We began with a 125-residue nanobody against the protein with UniProt accession Q12XB4.

The target sequence was: MLDFVGLGLFDEKDISLKGLEKIHNADKVYVEFYTSILMGTDLEKMEMLYKKKITVLSREDVEQHAEDWLVDAKDSNVVFLTGGDTMVSTTHVDLRLRAADMGIKTTLIHGASIASAICGLSGLQNYRFGKSVTIPHPYVSNRGVRVVSQTPYDTIKNNIEAGLHTAVFLDIDKDKGYMTVNQAMEILLEVEGKLGEGVMVDRLAVGIARAGSPSPVVKADYIEALRDYYLGGPLHIVVIPAELHFVEAEALVKLAGAPEGILENID

The starting nanobody was: EVQLVESGGGVVQPGGSLRLSCAASGFTFSDYYLYWYRQAAGIERELIASIYSYGSTYYVDSVKGRFTISRDNSENTMYLQMNSLRAEDTGLYYCARVKYTYDSSGYRRYHFDHWGQGTLVTVSS

Computed backbone of the complex, before any changes:
């Protein structure tokens, strides 16, 4: 039997009681860390709290060599741990399909997803979100040219035109590190300077740091001002609101410190 | 200790090009925002271009599309490539280092704390 268990947002304590019960009853426990990062924990802290040895699987182990460890679930209880919610923003449905072909029963034990947490933290309604996008770190091409992706700008523009908010994920790189809200605002303003379409002019943004931790930071301001706001350590995410309903605007003012003047623009 | 040295100025005809350099020493170059200013005779310094520590760039309208600011953190040097030069671009060109602190509300306050001596650009036929 193969149980997929979500680890939630931040640390080893975010696991559900049902997830912890599955771990305790498991013969083997596997985890992957390549789809998501739990900033408040590490393998040692997880093993200490869960009272179980946990084997880390690489992307290759999961994507190319899954049968090497899936076979254990034919005759024993196997748990597969993933940050957030098990199937959200992953290709792990392929593992469920492969397990089914092998005659292995699978279950899902859900965890909190960042996709839902940003709605609660900001007060923005989940059904009003459009296509999400990631801002990649700029790079220098083989020709020596600085490359800054225009895709985040275009995605935000299209969502705004449709009256939809945008969840904006921020790139993670071994060498360039965790992208901050400050850097993300700089990138959006740089692209605005090249295109001149006005999408980022007087545009409200929401910066969120350390969702799921004991002390998350949620700050809303206009993009130019948010570029200069300190949110502290990683991980950061951005939300770009479109047209706000009154309750959403009130939430941003009262919960995220948005300028009170945004309430005057809600007719 | 902190030094900013501009170079690359000279005399050029209208429509010509120059490349200015700002060599920096005495600090961790990659941590700072860097600005180019120019000063025409009898006029106060005007900002013309800036480059942030992450590499984002900004230009005033009068030079946009003609000037390109860049930085090379491995050489601790900032550059200003000036194309399609005009007589009104004549002046003394400075680089400046900018740092910031956070105020009690969590917002950055910017401080210009060091300037170079400048390099002269003359655009004349």
């Amino acid at each position: 039997m193969l149980d997929f268990v979500g680890l939630g947002l931040f640390d080893e304590k975010d696991i559900s009681l049902k997830g912890l019960e599955k771990i305790h009853n498991a013969d083997k426990v596997y985890v992957e860390f390549y789809t998501s990062i739990l900033m408040g924990t590490d393998l040692e802290k997880m093993e200490m709290l869960y009272k179980k040895k946990i084997t880390v699987l690489s992307r290759e182990d999961v994507e190319q060599h899954a049968e090497d460890w899936l076979v254990d679930a034919k005759d024993s209880n196997v748990v597969f741990l993933t940050g957030g919610d098990t199937m959200v923003s992953t290709t792990h449905v392929d593992l469920r399909l492969r397990a089914a072909d092998m005659g292995i029963k699978t279950t899902l034990i859900h965890g909190a997803s960042i996709a839902s947490a940003i709605c609660g933290l900001s007060g923005l309604q989940n059904y009003r979100f459009g296509k999400s996008v990631t801002i990649p770190h700029p790079y220098v091409s083989n020709r020596g040219v600085r490359v800054v992706s225009q895709t985040p700008y275009d995605t935000i523009k299209n969502n705004i035109e449709a009256g939809l908010h945008t969840a904006v994920f921020l790139d993670i790189d071994k060498d360039k590190g965790y992208m901050t809200v400050n850097q993300a605002m700089e990138i959006l303003l740089e692209v605005e300077g090249k295109l001149g379409e006005g999408v980022m002019v007087d545009r409200l943004a929401v910066g969120i740091a350390r969702a799921g931790s004991p002390s998350p930071v949620v700050k809303a301001d206009y993009i130019e001002a948010l570029r200069d706001y300190y949110l502290g350590g990683p991980l950061h995410i951005v939300v770009i609101p479109a047209e706000l309903h009154f309750v959403e605007a009130e939430a941003l003012v009262k919960l995220a410190g948005a300028p009170e003047g945004i309430l005057e623009n809600i007719d | 200790e902190v030094q900013l040295v501009e170079s690359g100025g000279g005399v050029v005809q209208p429509g010509g090009s120059l490349r200015l350099s700002c060599a920096a020493s005495g600090f961790t170059f990659s941590d700072y925002y860097l600005y180019w200013y120019r000063q025409a005779a009898g006029i106060e310094r005007e900002l013309i271009a800036s480059i942030y520590s992450y590499g984002s760039t900004y230009y005033v309208d009068s030079v946009k599309g003609r000037f390109t600011i860049s930085r090379d953190n491995s050489e601790n040097t900032m550059y200003l490539q000036m194309n399609s030069l005009r007589a009104e671009d004549t002046g003394l060109y400075y680089c400046a280092r900018v740092k910031y602190t956070y105020d009690s509300s969590g917002y950055r306050r910017y401080h210009f704390d060091h300037w170079g001596q400048g390099t002269l650009v003359t655009v004349s036929s």

All structures and outcomes here were computed: plausible predictions, but unverified by experiment. Numbering runs sequentially along each chain, without an antibody scheme.

The nanobody sat mainly on two loops. In CDR2, Y52 lay against target E186 and R227, Y54 hydrogen-bonded to target H137, and S56 to the helical glutamates E186 and E190. In CDR3, G106 and R108 paired backbone to backbone with target Y230 and D228, while Y107 hydrogen-bonded to target K219 and D221. Each step mutated the best design so far, which we call the parent.

## Step 1: F29V/S53H/S56T

We computed F29V/S53H/S56T against the parent, and the prediction was negative for binding. Of these binder positions, only S56 had held the target steadily. The variant had no reliable placement, so its contacts could not identify a culprit. We kept the starting design.

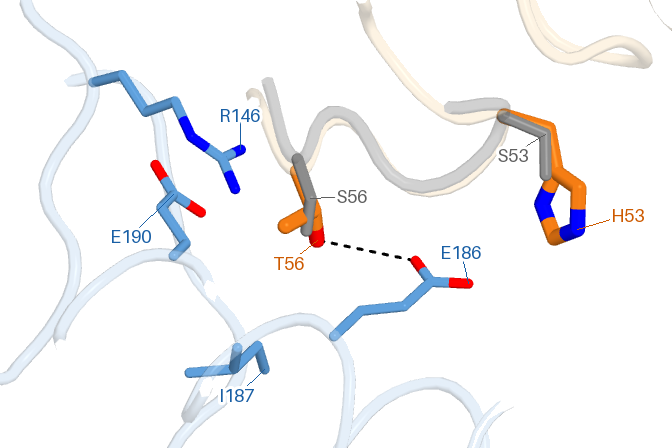
S56T and S53H are shown with target R146, E186, I187 and E190, with old side chains gray, new ones orange and target residues blue. Only one of the repeated predictions is pictured each time, with dashes for its possible hydrogen bonds; the description keeps to bonds found in a majority of the models.

## Step 2: F29V/Y52W/S56T

The F29V/Y52W/S56T variant, by prediction, might well bind more tightly than the parent. W52 rested on target E186 and R227, as tyrosine had. T56 kept the hydrogen bond to E186, lost the one to E190, and pressed against both, plausibly through its extra methyl group. V29 stayed off the interface, and binder R108 lost its salt bridge to target D228.

This became the parent. Since F29V/S56T appeared in both steps, either S53H had hurt, Y52W had helped, or both.

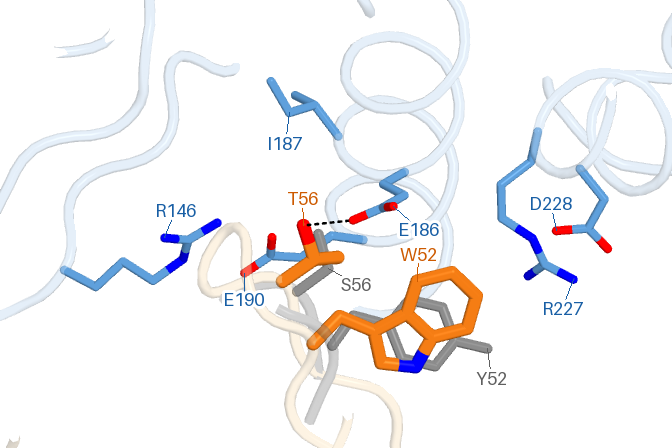
S56T and Y52W are shown with target E186, E190, R227 and D228.

## Step 3: S50Y/W52Y/Y102W

We evaluated S50Y/W52Y/Y102W for binding, and the computed call was strongly unfavorable. In the parent, S50 had no lasting contact, W52 covered target E186 and R227, and Y102 leaned on target Y230. The new contacts were unknown, leaving the loss unexplained, and the parent stayed.

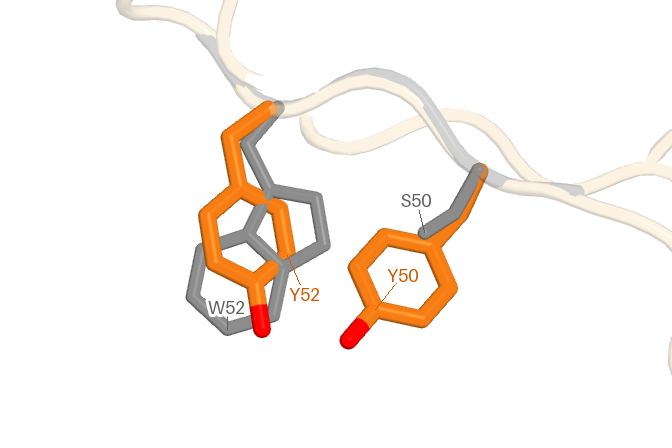
W52Y and S50Y are shown with the old binder laid onto the new pose and no target residue close enough to draw.

## Step 4: G55Y/T56H/Y102L/R108Y

In our screen, G55Y/T56H/Y102L/R108Y was predicted to weaken binding greatly. All four positions had engaged the target: the G55 backbone bonded to R146, T56 to E186, Y102 touched Y230, and R108 lay along N182 and D228. No dependable pose emerged. Glycine permits backbone shapes that tyrosine resists, so CDR2 may have been distorted, but no mutation was isolated. We dropped the set.

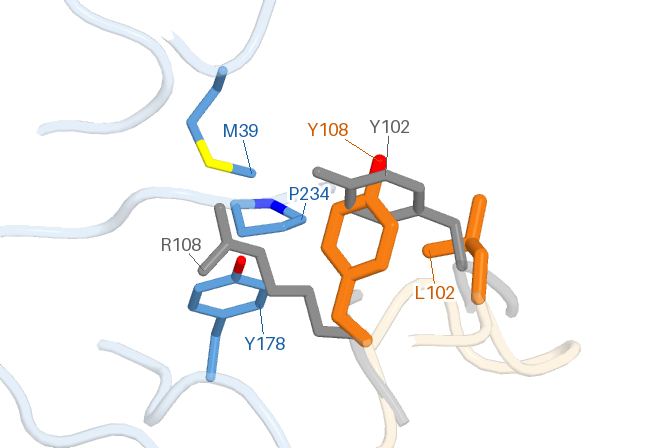
R108Y and Y102L are shown with target M39, Y178 and P234, the old binder overlaid on the new pose.

## Step 5: Y54K/T56S/R108T

The Y54K/T56S/R108T variant showed sharply reduced predicted binding. Binder Y54 had hydrogen-bonded to target H137 and nestled against P138, Q183 and I187. A flexible, charged lysine probably replaced that ring poorly, although the shorter side chains at 56 and 108 could also have cost packing. The variant could not be placed with confidence, and we kept the parent.

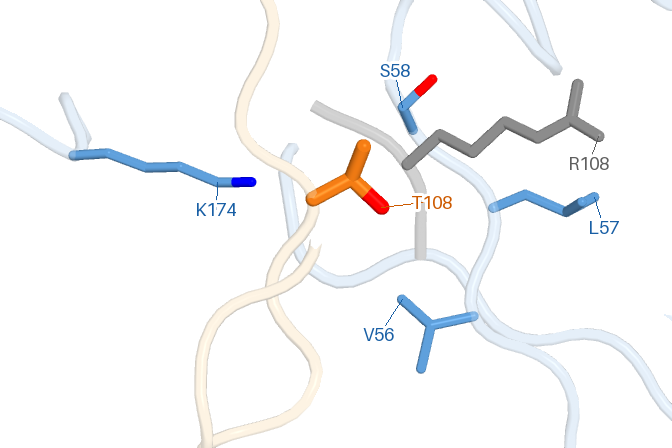
R108T is shown with target V56, L57, S58 and K174, the old binder overlaid on the new pose.

## Step 6: S50Y/W52Y/Y58N/D61R

With S50Y/W52Y/Y58N/D61R, modelled binding was stronger than in the parent. The restored Y52 still covered target E186 and R227 and now hydrogen-bonded to R227. Binder positions 50 and 58, previously unengaged, grazed R227 and L189 respectively, while framework position 61 stayed clear. Elsewhere, binder T56 shifted its packing from target E190 to I187, and binder K64 met G193.

All four mutations went forward. S50Y/W52Y had also appeared in step 3, which cast suspicion on Y102W there without proving it responsible.

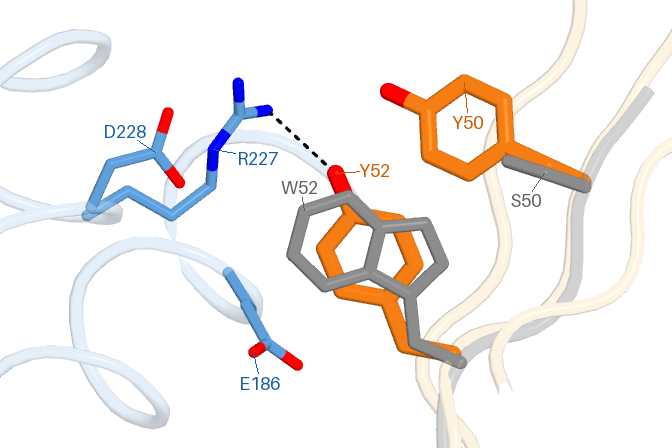
W52Y and S50Y are shown with target E186, R227 and D228.

## Step 7: Y50W/Y52N/Y54A/Y107Q

Computed against the parent, Y50W/Y52N/Y54A/Y107Q came out strongly negative for binding. Y50 had only brushed the target, but Y52 and Y54 were well seated, and Y107 combined its hydrogen bonds with packing against target K219, A225 and Y229. Losing those rings probably removed too much fitted surface, though we had no trustworthy pose to check. The parent remained.

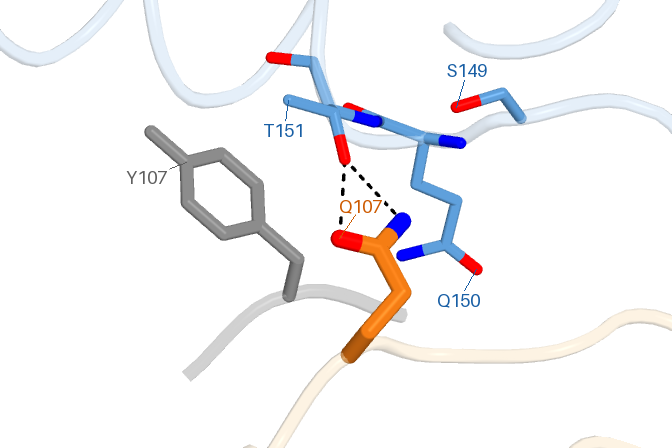
Y107Q is shown with target S149, Q150 and T151, the old binder overlaid on the new pose.

## Step 8: T56R/T57Y/G106I/Y107E

The T56R/T57Y/G106I/Y107E variant was expected to bind far less tightly than the parent. Binder T56 and T57 had hydrogen-bonded to target E186 and E190 respectively. In CDR3, branched isoleucine may have disturbed the backbone pairing with target Y230, and glutamate at 107 would have brought negative charge near target D221. With the new pose uncertain, these remained inferences, and we discarded the variant.

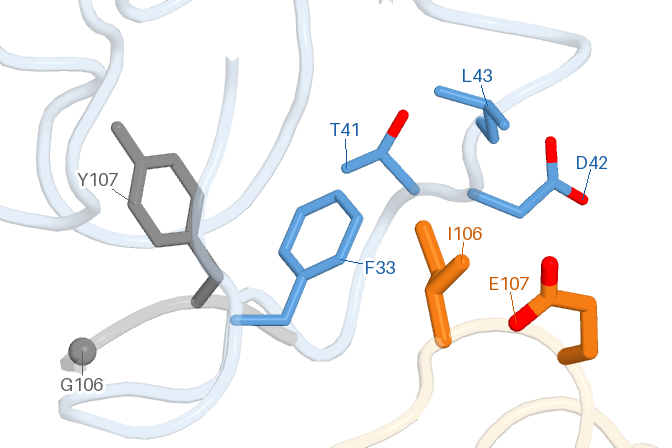
G106I and Y107E are shown with target F33, T41, D42 and L43, the old binder overlaid on the new pose.

## Step 9: N58W/R61D

We evaluated N58W/R61D, and the predicted effect on binding was strongly unfavorable. N58 had skimmed target L189, whereas W58 found no stable contact, and position 61 had none either way. Binder T56 lost its packing against target I187, while R108 gained a salt bridge to target E186. These modest changes did not explain so large a loss. We kept the parent.

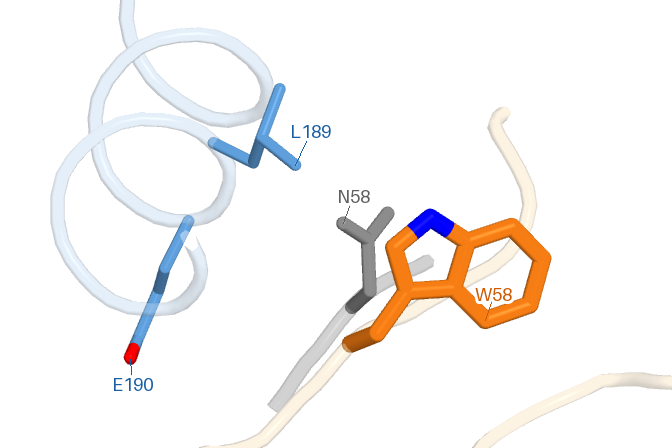
N58W is shown with target L189 and E190.

## Step 10: T57I/N58Y/R61D

In our screen, T57I/N58Y/R61D was predicted to weaken binding. Isoleucine lacks threonine's hydroxyl, and position 57 went from hydrogen-bonding with target E190 to merely brushing it. Neither Y58 nor D61 engaged the target, and binder T56 again left I187. The lost bond plausibly contributed, since nothing replaced it. The parent stood.

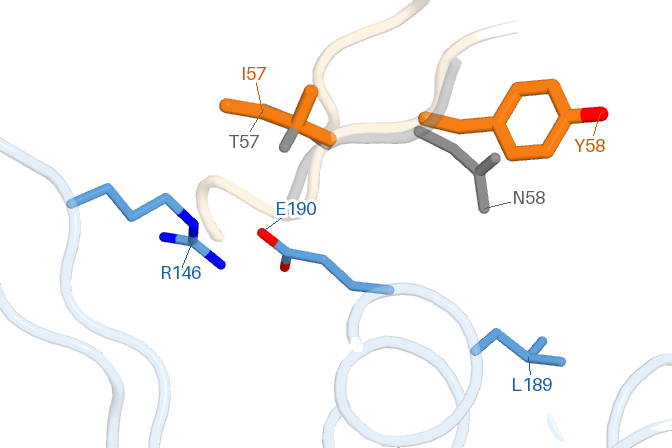
T57I and N58Y are shown with target R146, L189 and E190.

## Step 11: F27L/T57Y/N58F/R61D

The F27L/T57Y/N58F/R61D variant showed improved predicted binding. Y57 also gave up the hydrogen bond to target E190, but it spread across R146, E190 and K194 and bonded to K194. F58 settled against target E186, L189 and E190. Phenylalanine may have suited that leucine and the glutamates' carbon stems better than the larger tyrosine or tryptophan, although its neighbor had changed too.

Binder positions 27 and 61 stayed uninvolved, and K64 lost its hold on target G193. This became the parent, suggesting that R61D alone had not decided the previous two steps.

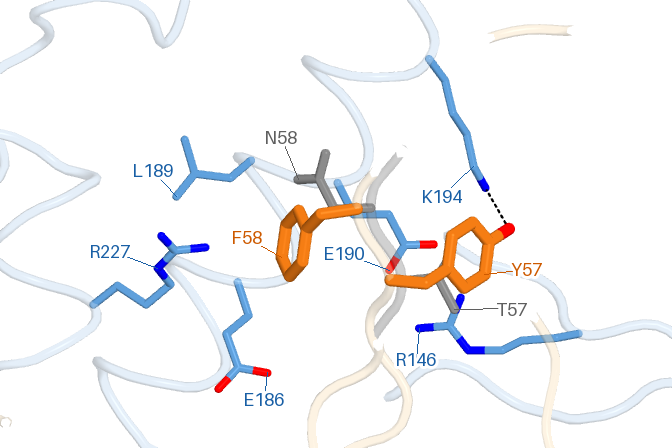
T57Y and N58F are shown with target R146, E186, L189, E190 and K194.

## Step 12: T56H/Y107V

With T56H/Y107V, modelled binding was far weaker than in the parent. T56 had fitted against target E186, I187 and E190, where histidine may have been too bulky. Valine lacked the reach and hydroxyl that Y107 had offered target K219 and D221. No convincing pose emerged, either mutation could have been responsible, and we kept neither.

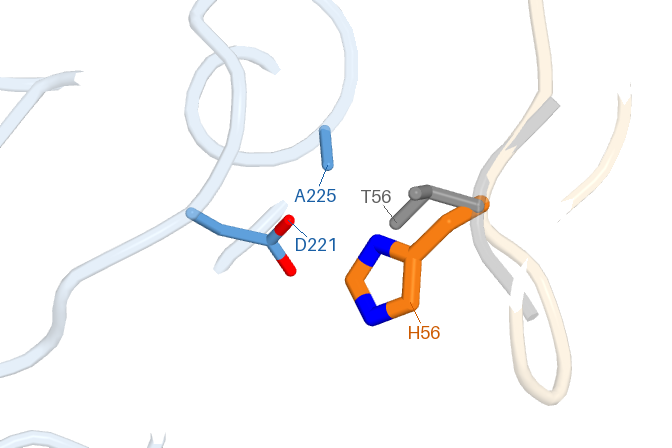
T56H is shown with target D221 and A225, the old binder overlaid on the new pose.

## Step 13: L27F/V29I/Y57H

Computed against the parent, L27F/V29I/Y57H was positive for binding. H57 only grazed target R146 and E190 and lost tyrosine's bond to K194, while the two CDR1 positions remained off the interface. The contacts therefore did not explain the gain. We carried all three mutations forward.

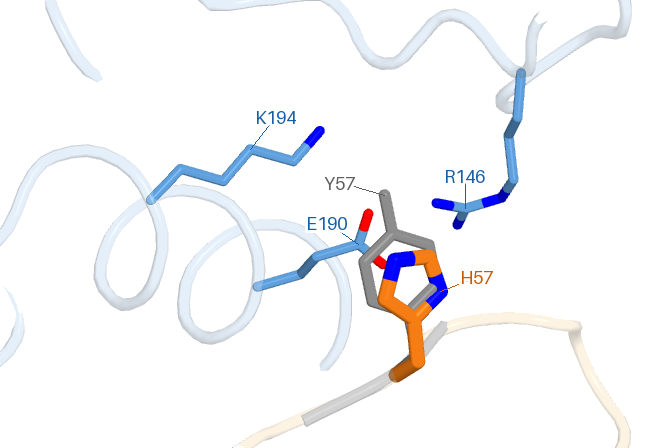
Y57H is shown with target R146, E190 and K194.

## Step 14: I29V/K99R/R109K

The I29V/K99R/R109K variant, by prediction, might well bind slightly more tightly than the parent. These swaps preserved charge, and none of the positions held the target before or after, so the small gain had no evident cause at the interface. We kept the set.

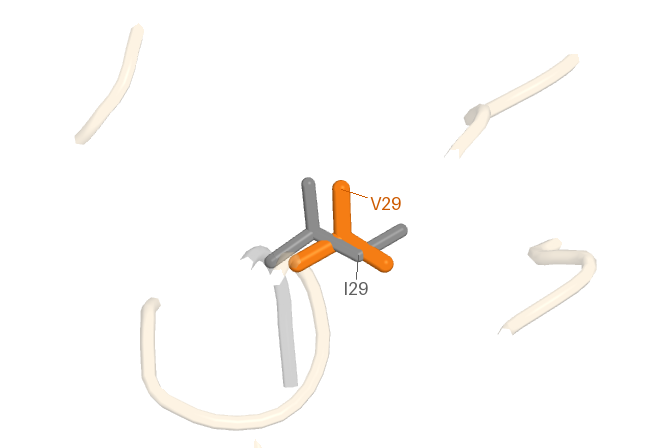
I29V is shown with no target residue close enough to draw.

## The resulting design

Step 14 gave the best design overall, with a confidently modelled interface and far better predicted binding than the start. Its net mutations were F29V/S50Y/S56T/T57H/Y58F/K99R/R109K.

Its sequence was: EVQLVESGGGVVQPGGSLRLSCAASGFTVSDYYLYWYRQAAGIERELIAYIYSYGTHFYVDSVKGRFTISRDNSENTMYLQMNSLRAEDTGLYYCARVRYTYDSSGYRKYHFDHWGQGTLVTVSS

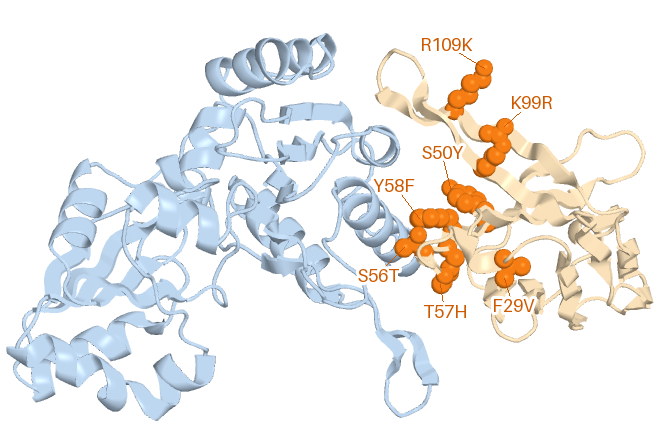
The whole final complex is shown with the target pale blue, the binder pale orange and side chains that differ from the start as orange spheres.

So what did this target want? In CDR2, the predictions favored an aromatic at 52 over target E186 and R227, tyrosine at 54 beside H137, and glycine at 55 with its backbone bonded to R146. They favored a small hydroxyl side chain at 56, bonded to target E186, and phenylalanine at 58 against L189.

In CDR3, they favored keeping the original interface: G106 and R108 pairing with the target backbone, Y107 reaching K219 and D221, Y102 resting on Y230, and the never-mutated Y110 bonding to D228.

Because mutations always came in groups, the warnings were tentative. The predictions argued against bulky residues at binder positions 55, 56 and 106, tryptophan at 58, and replacing R108 or the tyrosines at 54, 102 and 107.